Client: The target is large ribosomal subunit protein eL18: MKRTGSTNSHLRKLISLLKKQERPLWHAVAEELEGPSRKRPHVNLYKIDKYTNDGDIVVVPGKVLGIGKLSHKVTVIALDFSASALNKIRKSGSNALPLTEGINAINKGATVRLMKG

The starting antibody Fv is: VH: EVQLVQSGAEVKKPGASVKVSCKASGYIFLTYSIHWVRQAPGQGLEWIGGIYILYDETKYRQKFQGRVTMTADTSTSTVYMELSSLRSEDTAVYYCARATAFFLFADSGSGFDVWGQGTLVTVSS VL: DVQVTQSPSSLSASVGDRVTITCRSSQSLLNSYGLNALSWYLHKPGKAPQLLIYEADRRASGVPDRFSGSGSGTDFTLTISSLQPEDFATYYCMQSLSFPLTFGQGTKVEIK

Modelled complex:
Amino acid sequence: MKRTGSTNSHLRKLISLLKKQERPLWHAVAEELEGPSRKRPHVNLYKIDKYTNDGDIVVVPGKVLGIGKLSHKVTVIALDFSASALNKIRKSGSNALPLTEGINAINKGATVRLMKG
Amino acid sequence: EVQLVQSGAEVKKPGASVKVSCKASGYIFLTYSIHWVRQAPGQGLEWIGGIYILYDETKYRQKFQGRVTMTADTSTSTVYMELSSLRSEDTAVYYCARATAFFLFADSGSGFDVWGQGTLVTVSS
Amino acid sequence: DVQVTQSPSSLSASVGDRVTITCRSSQSLLNSYGLNALSWYLHKPGKAPQLLIYEADRRASGVPDRFSGSGSGTDFTLTISSLQPEDFATYYCMQSLSFPLTFGQGTKVEIK
């Protein structure tokens, strides 16, 4: 965790919100976030590109990093993004969302992939 | 459809208080912050403060600190702004607007994407 | 506090004109993600403000292509490529890098 004060409090409230969602996906994300910050996944764009198709939604319960590129349009929902990752996602015409907004973005029937590494 | 609907116009005397409501619909209420912005006659837009509902935290512009209170009722998806010790200079149209809760405080570039219709508050003696 | 200043304060233009409005910040608006925390709004009397541009150069949903934003750091520009009758309004920039959130003083675009 980068900070000990309000950032830890914010993460706990985010985890609580995720646990209240109906989809098991969000419970899995909450579980990952409850662990130590050093153990949270860091996922590079080349991996997201490899395991997704155009129009897919991917959720990373950790940080998205900028190595690689996206060759198709995806929606990437994550706890955090590196500056490099965020710029590249936008250049590809893809979407990058924080977890709070991502909950609104996934309708009941949408197919969503959880990526941890 | 995402909407913010505000309470109706108010006329108040100096020294009184006003409480304006902003009811949200069409999205998960906790996932965005709600901010209040006003425009006095002949003036520009002025940010008053915001409430980060998920985090149960508020931020107020210093000039309003001590006179403004922002609260949220999650059961009705409604935010309230109460402004006390009213003066004639507080005559303005008051807007609520939503913004991302990506981070609790600023450092966001996403702006205010949905606005309420505005509430005229007139303070006259 | 971070201050943003618009130029000009007002302008007169005709339908079809290219209009540019500048916004200058007292400090860099580049955030920790390498994005500029600057947005542009259109405001007409009796109406709510409308988001046009966010992150300095991204058009909000439903906003016509004639609106574009550019710039980085401290200097930003809103461009209307071909002014339409509905574009006569007051325009505001807003910084969202740090509290308090602050608007520019506004630029009124009027019919010539």

Consultant: Every structure and every effect on binding discussed here comes from computation rather than measurement.

Client: Numbering each chain sequentially, what does light R58W do?

Consultant: It is predicted to impair binding strongly. Light R58 in CDR-L2 rests against target R90 despite their shared positive charge. Tryptophan removes that repulsion but may be too bulky, and the variant has no reliable pose.

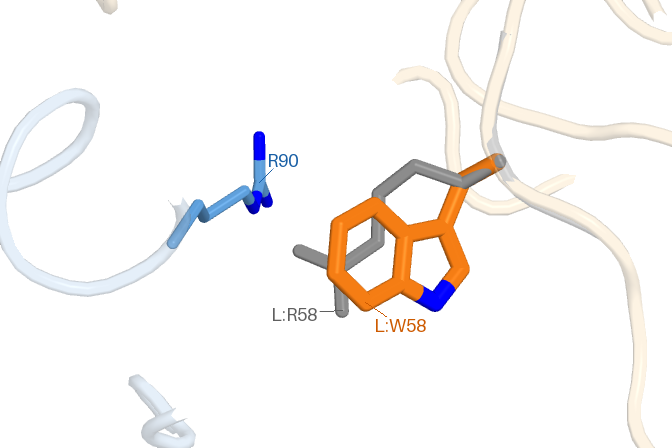
Light R58W is overlaid on the earlier pose near target R90, with the old side chain gray, the new one orange and the target blue. These views use one predicted model apiece and draw its polar contacts as dashes; the text follows the consensus of the predictions, so the two can differ.

Client: And heavy Y55S?

Consultant: The calculation strongly disfavors it. This CDR-H2 tyrosine lies against target H10 and K13. Serine probably cannot cover that helical surface, and no convincing binding arrangement emerges.

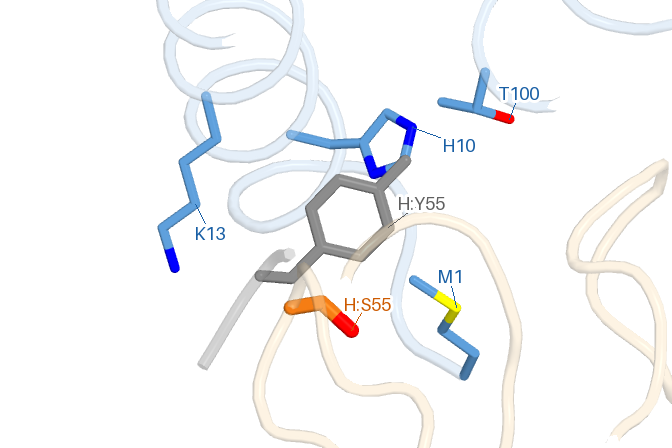
Heavy Y55S is shown with target H10, K13 and T100.

Client: What about heavy T31Q?

Consultant: It is strongly disfavored. Heavy T31 in CDR-H1 touches target T100 and hydrogen-bonds to target N104. Glutamine can also hydrogen-bond but may be too long, although the pose is too uncertain to tell.

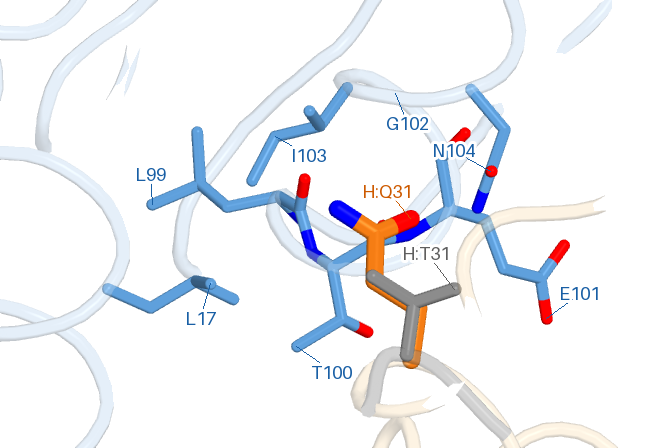
Heavy T31Q is overlaid on the earlier pose near target T100 and N104.

Client: And heavy T31H?

Consultant: This too is predicted to impair binding sharply, with no dependable pose. Both replacements are larger than threonine, suggesting limited room beside target T100 and N104.

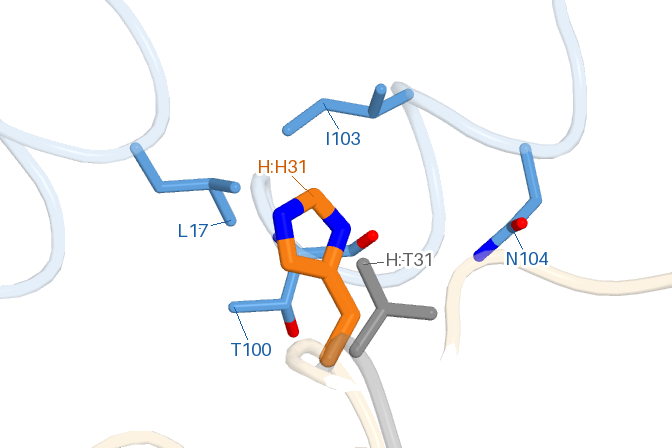
Heavy T31H is overlaid on the earlier pose near target T100, I103 and N104.

Client: How does heavy T100G fare?

Consultant: It is predicted to improve binding and becomes the baseline. The CDR-H3 threonine hydrogen-bonds to target E101, which glycine only grazes. Losing that bond does not explain the gain; perhaps glycine lets the loop settle more comfortably.

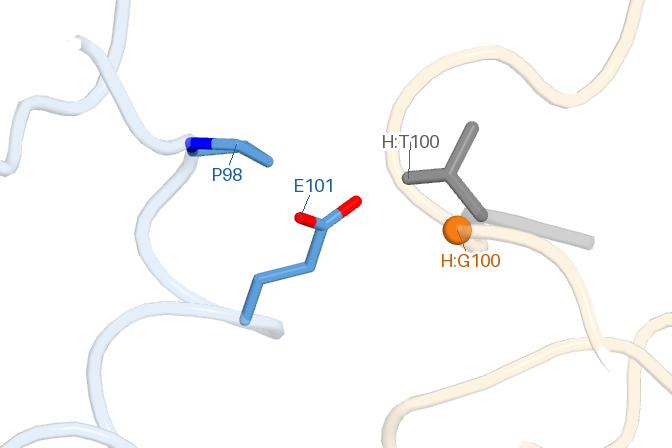
Heavy T100G is shown with target P98 and E101.

Client: What happens with heavy Y32N?

Consultant: The calculation disfavors it. The CDR-H1 tyrosine leans on target E101, whereas asparagine scarcely reaches E101 or N104. Heavy T31 gains packing against target N104, apparently too little to replace the ring.

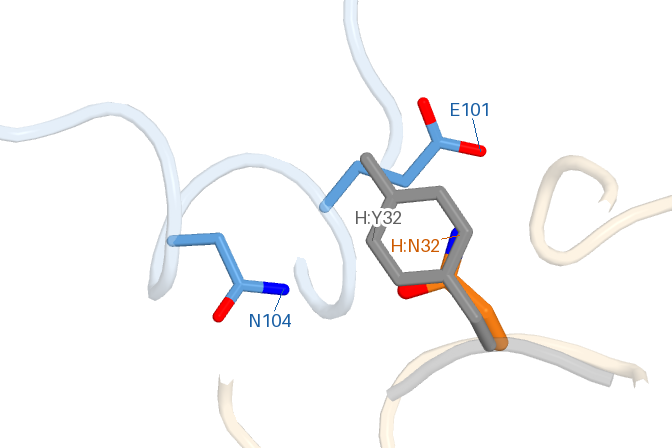
Heavy Y32N is shown with target E101 and N104.

Client: And heavy L54M together with light L35D?

Consultant: The pair is strongly disfavored and cannot be placed reliably. In the baseline, heavy L54 in CDR-H2 contacts target K13 and L17, while light L35 in CDR-L1 contacts target L86 and R90. Methionine changes the shape of one nonpolar contact and aspartate puts charge into the other, so either could be responsible.

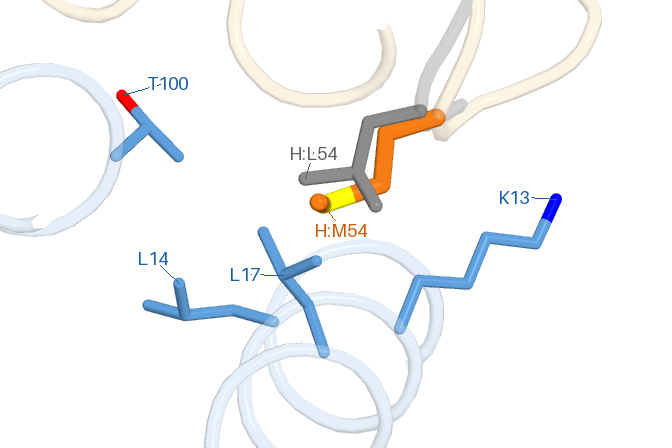
Heavy L54M is overlaid on the earlier pose near target K13, L14 and L17.

Client: What about heavy Y55S with heavy D56Q?

Consultant: Together they are predicted to impair binding greatly. Serine keeps the backbone hydrogen bond to target K13 but loses the ring's packing against H10 and K13. Heavy D56 only brushes target K13, and glutamine finds no lasting contact. Packing also disappears between heavy L54 and target L17, heavy E57 and target H10, and light L35 and target R90. Since Y55S is disfavored alone, D56Q need not be at fault.

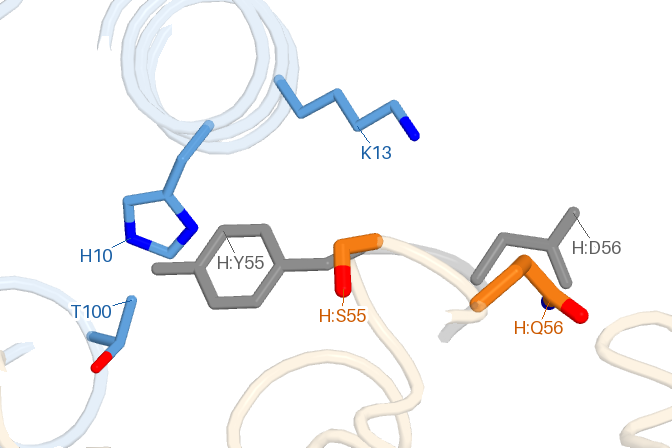
Heavy Y55S and D56Q are shown with target H10, K13 and T100.

Client: And light E55K?

Consultant: The calculation strongly disfavors it. Light E55 in CDR-L2 packs against target R90 and forms a salt bridge with it. Lysine would turn attraction into repulsion, a plausible reason why no clear pose results.

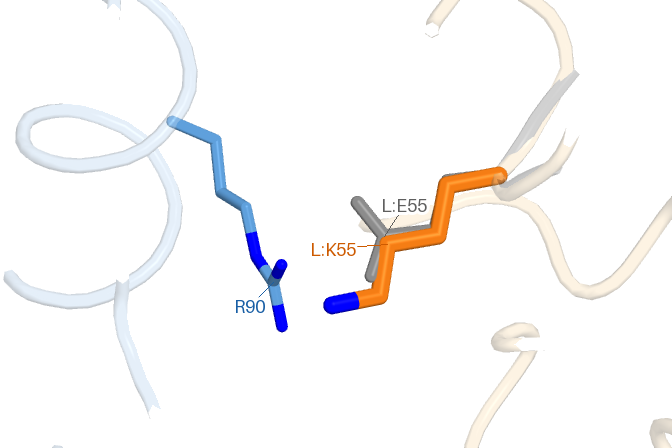
Light E55K is overlaid on the earlier pose near target R90.

Client: What does heavy L54Y do?

Consultant: It is predicted to impair binding severely. Leucine sits against target K13 and L17. Tyrosine gives up L17, contacts target H10, K13, L14 and T100, and hydrogen-bonds to the backbone of H10 and L14. Heavy F102 also gains contact with target L86. However, heavy Y55 loses its backbone bond to target K13, and heavy E57 loses its bond and packing with target H10. The larger ring seems to make contacts at its neighbors' expense.

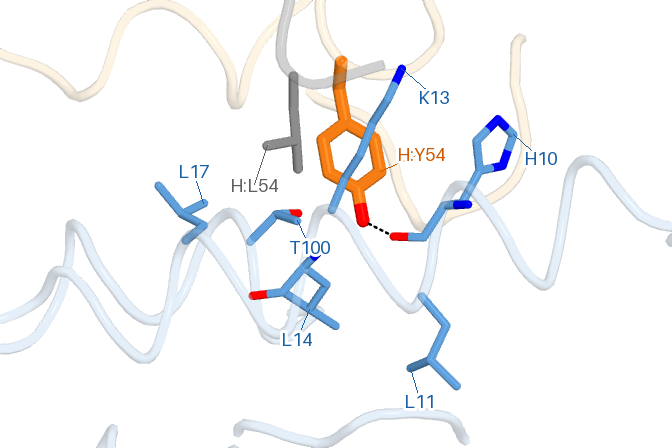
Heavy L54Y is shown with target H10, K13, L14, L17 and T100.

Client: And heavy L54N?

Consultant: It is also strongly disfavored, leaving the pose unresolved. Asparagine is near leucine in size but polar, so it probably suits target L17 and the hydrocarbon stem of K13 poorly. Both shape and nonpolar character appear to matter here.

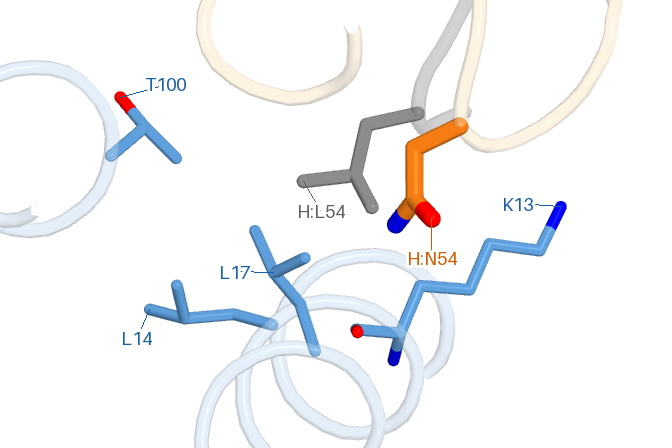
Heavy L54N is overlaid on the earlier pose near target K13, L14 and L17.

Client: How about light R58E?

Consultant: The calculation disfavors it heavily. Baseline light R58 lies against target R90 and hydrogen-bonds to target N95. Glutamate might be expected to attract R90, yet it yields no trustworthy pose. Taken with the tryptophan variant, this suggests that arginine's reach and hydrogen bonding outweigh the repulsion.

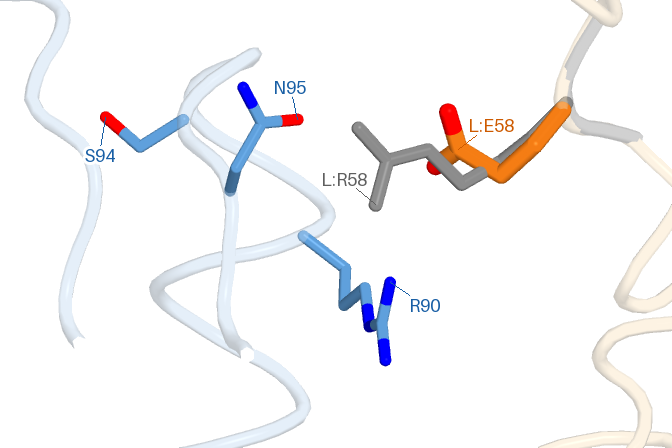
Light R58E is overlaid on the earlier pose near target R90, S94 and N95.

Client: And heavy A106S?

Consultant: It is favored by the calculation and joins heavy T100G in the baseline. Neither residue at this CDR-H3 position touches the target consistently, and light L35 loses its packing against target L86, so the contacts do not explain the gain.

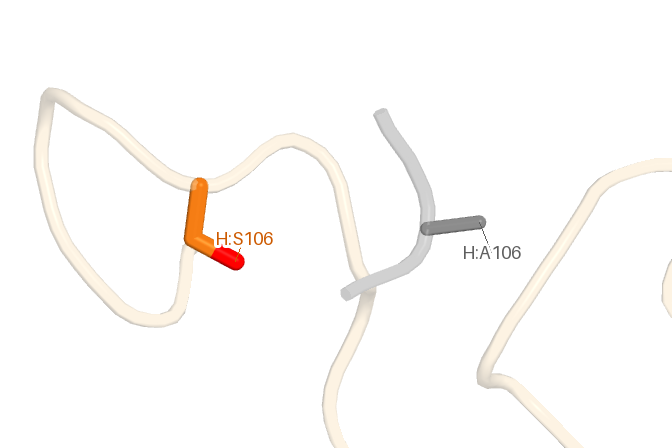
Heavy A106S is shown with the old binder overlaid on the new pose and no target residue near enough to draw.

Client: What about heavy A101L with light Y33K?

Consultant: The pair is predicted to improve binding, and both substitutions enter the baseline. Light Y33 in CDR-L1 hydrogen-bonds to target D80 and packs against D80, F81 and L86. Lysine keeps the L86 contact, forms a salt bridge with D80 and bonds to the F81 backbone, although it approaches the positive target K63. In CDR-H3, heavy A101 skims target P98 and E101, and leucine skims target P98 and T100.

Elsewhere, light R58 regains its bond to target N95, while heavy Y55 loses packing against target K13, and heavy F103 against target F81 and L86. The salt bridge may help, but neither substitution is tested alone.

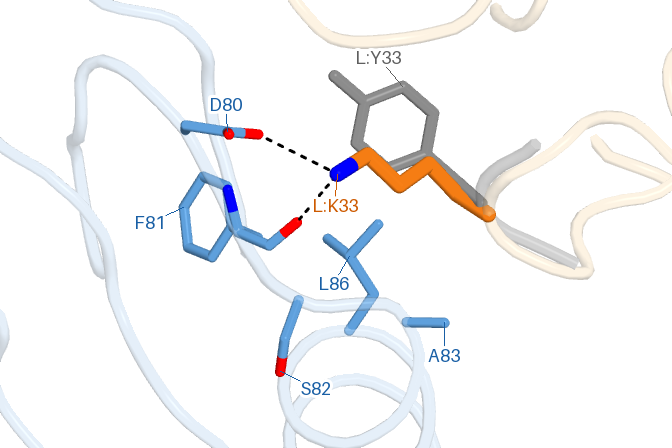
Light Y33K is shown with target D80, F81 and L86.

Client: And heavy Y27S with light E55W?

Consultant: This variant is strongly disfavored. Heavy Y27 in CDR-H1 only grazes target N104, while light E55 forms a salt bridge with target R90; neither replacement holds a contact. The pose shifts, heavy Y32 leaves target E101, and light L35 and R58 stop packing against target R90. Losing the salt bridge is a likely cause, consistent with light E55K, but the two effects cannot be separated.

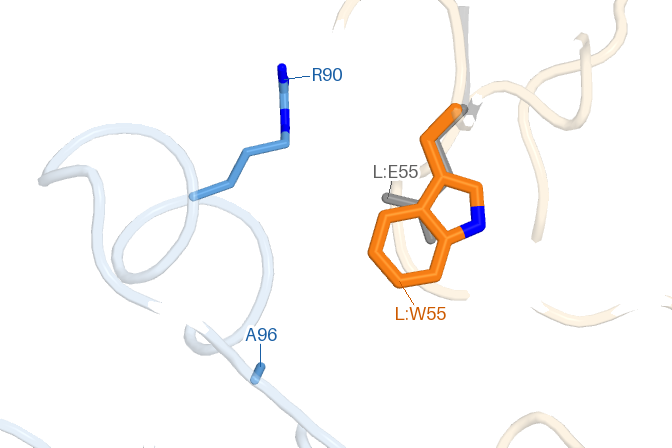
Light E55W is shown with target R90 and A96.

Client: What does heavy Y32R do?

Consultant: It is predicted to impair binding. Arginine replaces ring packing against target E101 with a salt bridge, but the binder shifts. Heavy Y55 regains packing against target K13 while losing its backbone bond there, light D57 loses a salt bridge with target R90, and light R58 loses its bond to target N95. As with asparagine, the ring appears to fit better.

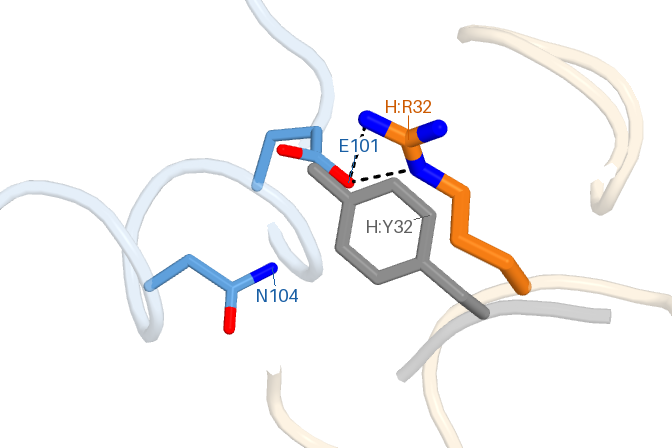
Heavy Y32R is shown with target E101 and N104.

Client: Which variant ranks highest overall?

Consultant: The one carrying heavy T100G, A101L and A106S with light Y33K, which is predicted to bind far better than the start: VH: EVQLVQSGAEVKKPGASVKVSCKASGYIFLTYSIHWVRQAPGQGLEWIGGIYILYDETKYRQKFQGRVTMTADTSTSTVYMELSSLRSEDTAVYYCARAGLFFLFSDSGSGFDVWGQGTLVTVSS VL: DVQVTQSPSSLSASVGDRVTITCRSSQSLLNSKGLNALSWYLHKPGKAPQLLIYEADRRASGVPDRFSGSGSGTDFTLTISSLQPEDFATYYCMQSLSFPLTFGQGTKVEIK

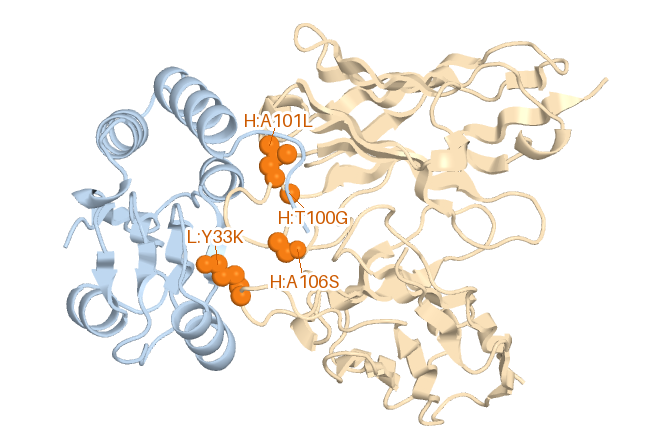
The final complex is shown with the target pale blue, the binder pale orange and the side chains that differ from the start as orange spheres.

Client: What does this target want from a binder?

Consultant: On the heavy chain, the predictions favor nonpolar L54 against target K13 and L17, with aromatic Y55 and hydrogen-bonding E57 at target H10. They favor small, polar heavy T31 beside target T100 and N104, and the ring of heavy Y32 on target E101. Nonpolar contacts also join heavy I28 to target I103, and heavy F103 and L104 to target L79. Heavy G100 and S106 are preferred despite making little or no contact.

On the light chain, they favor surrounding target R90 with acidic E55 and D57, nonpolar L35 and the long side chain of R58, which also bonds to target S94 and N95. Positive light K33 at target D80 is favored in combination with heavy L101.

The calculation argues against enlarging heavy T31, removing the rings of heavy Y32 or Y55, making heavy L54 polar or bulky, reversing the charge of light E55, or replacing light R58. An added contact or charge pair is not necessarily favored when it disturbs those already in place.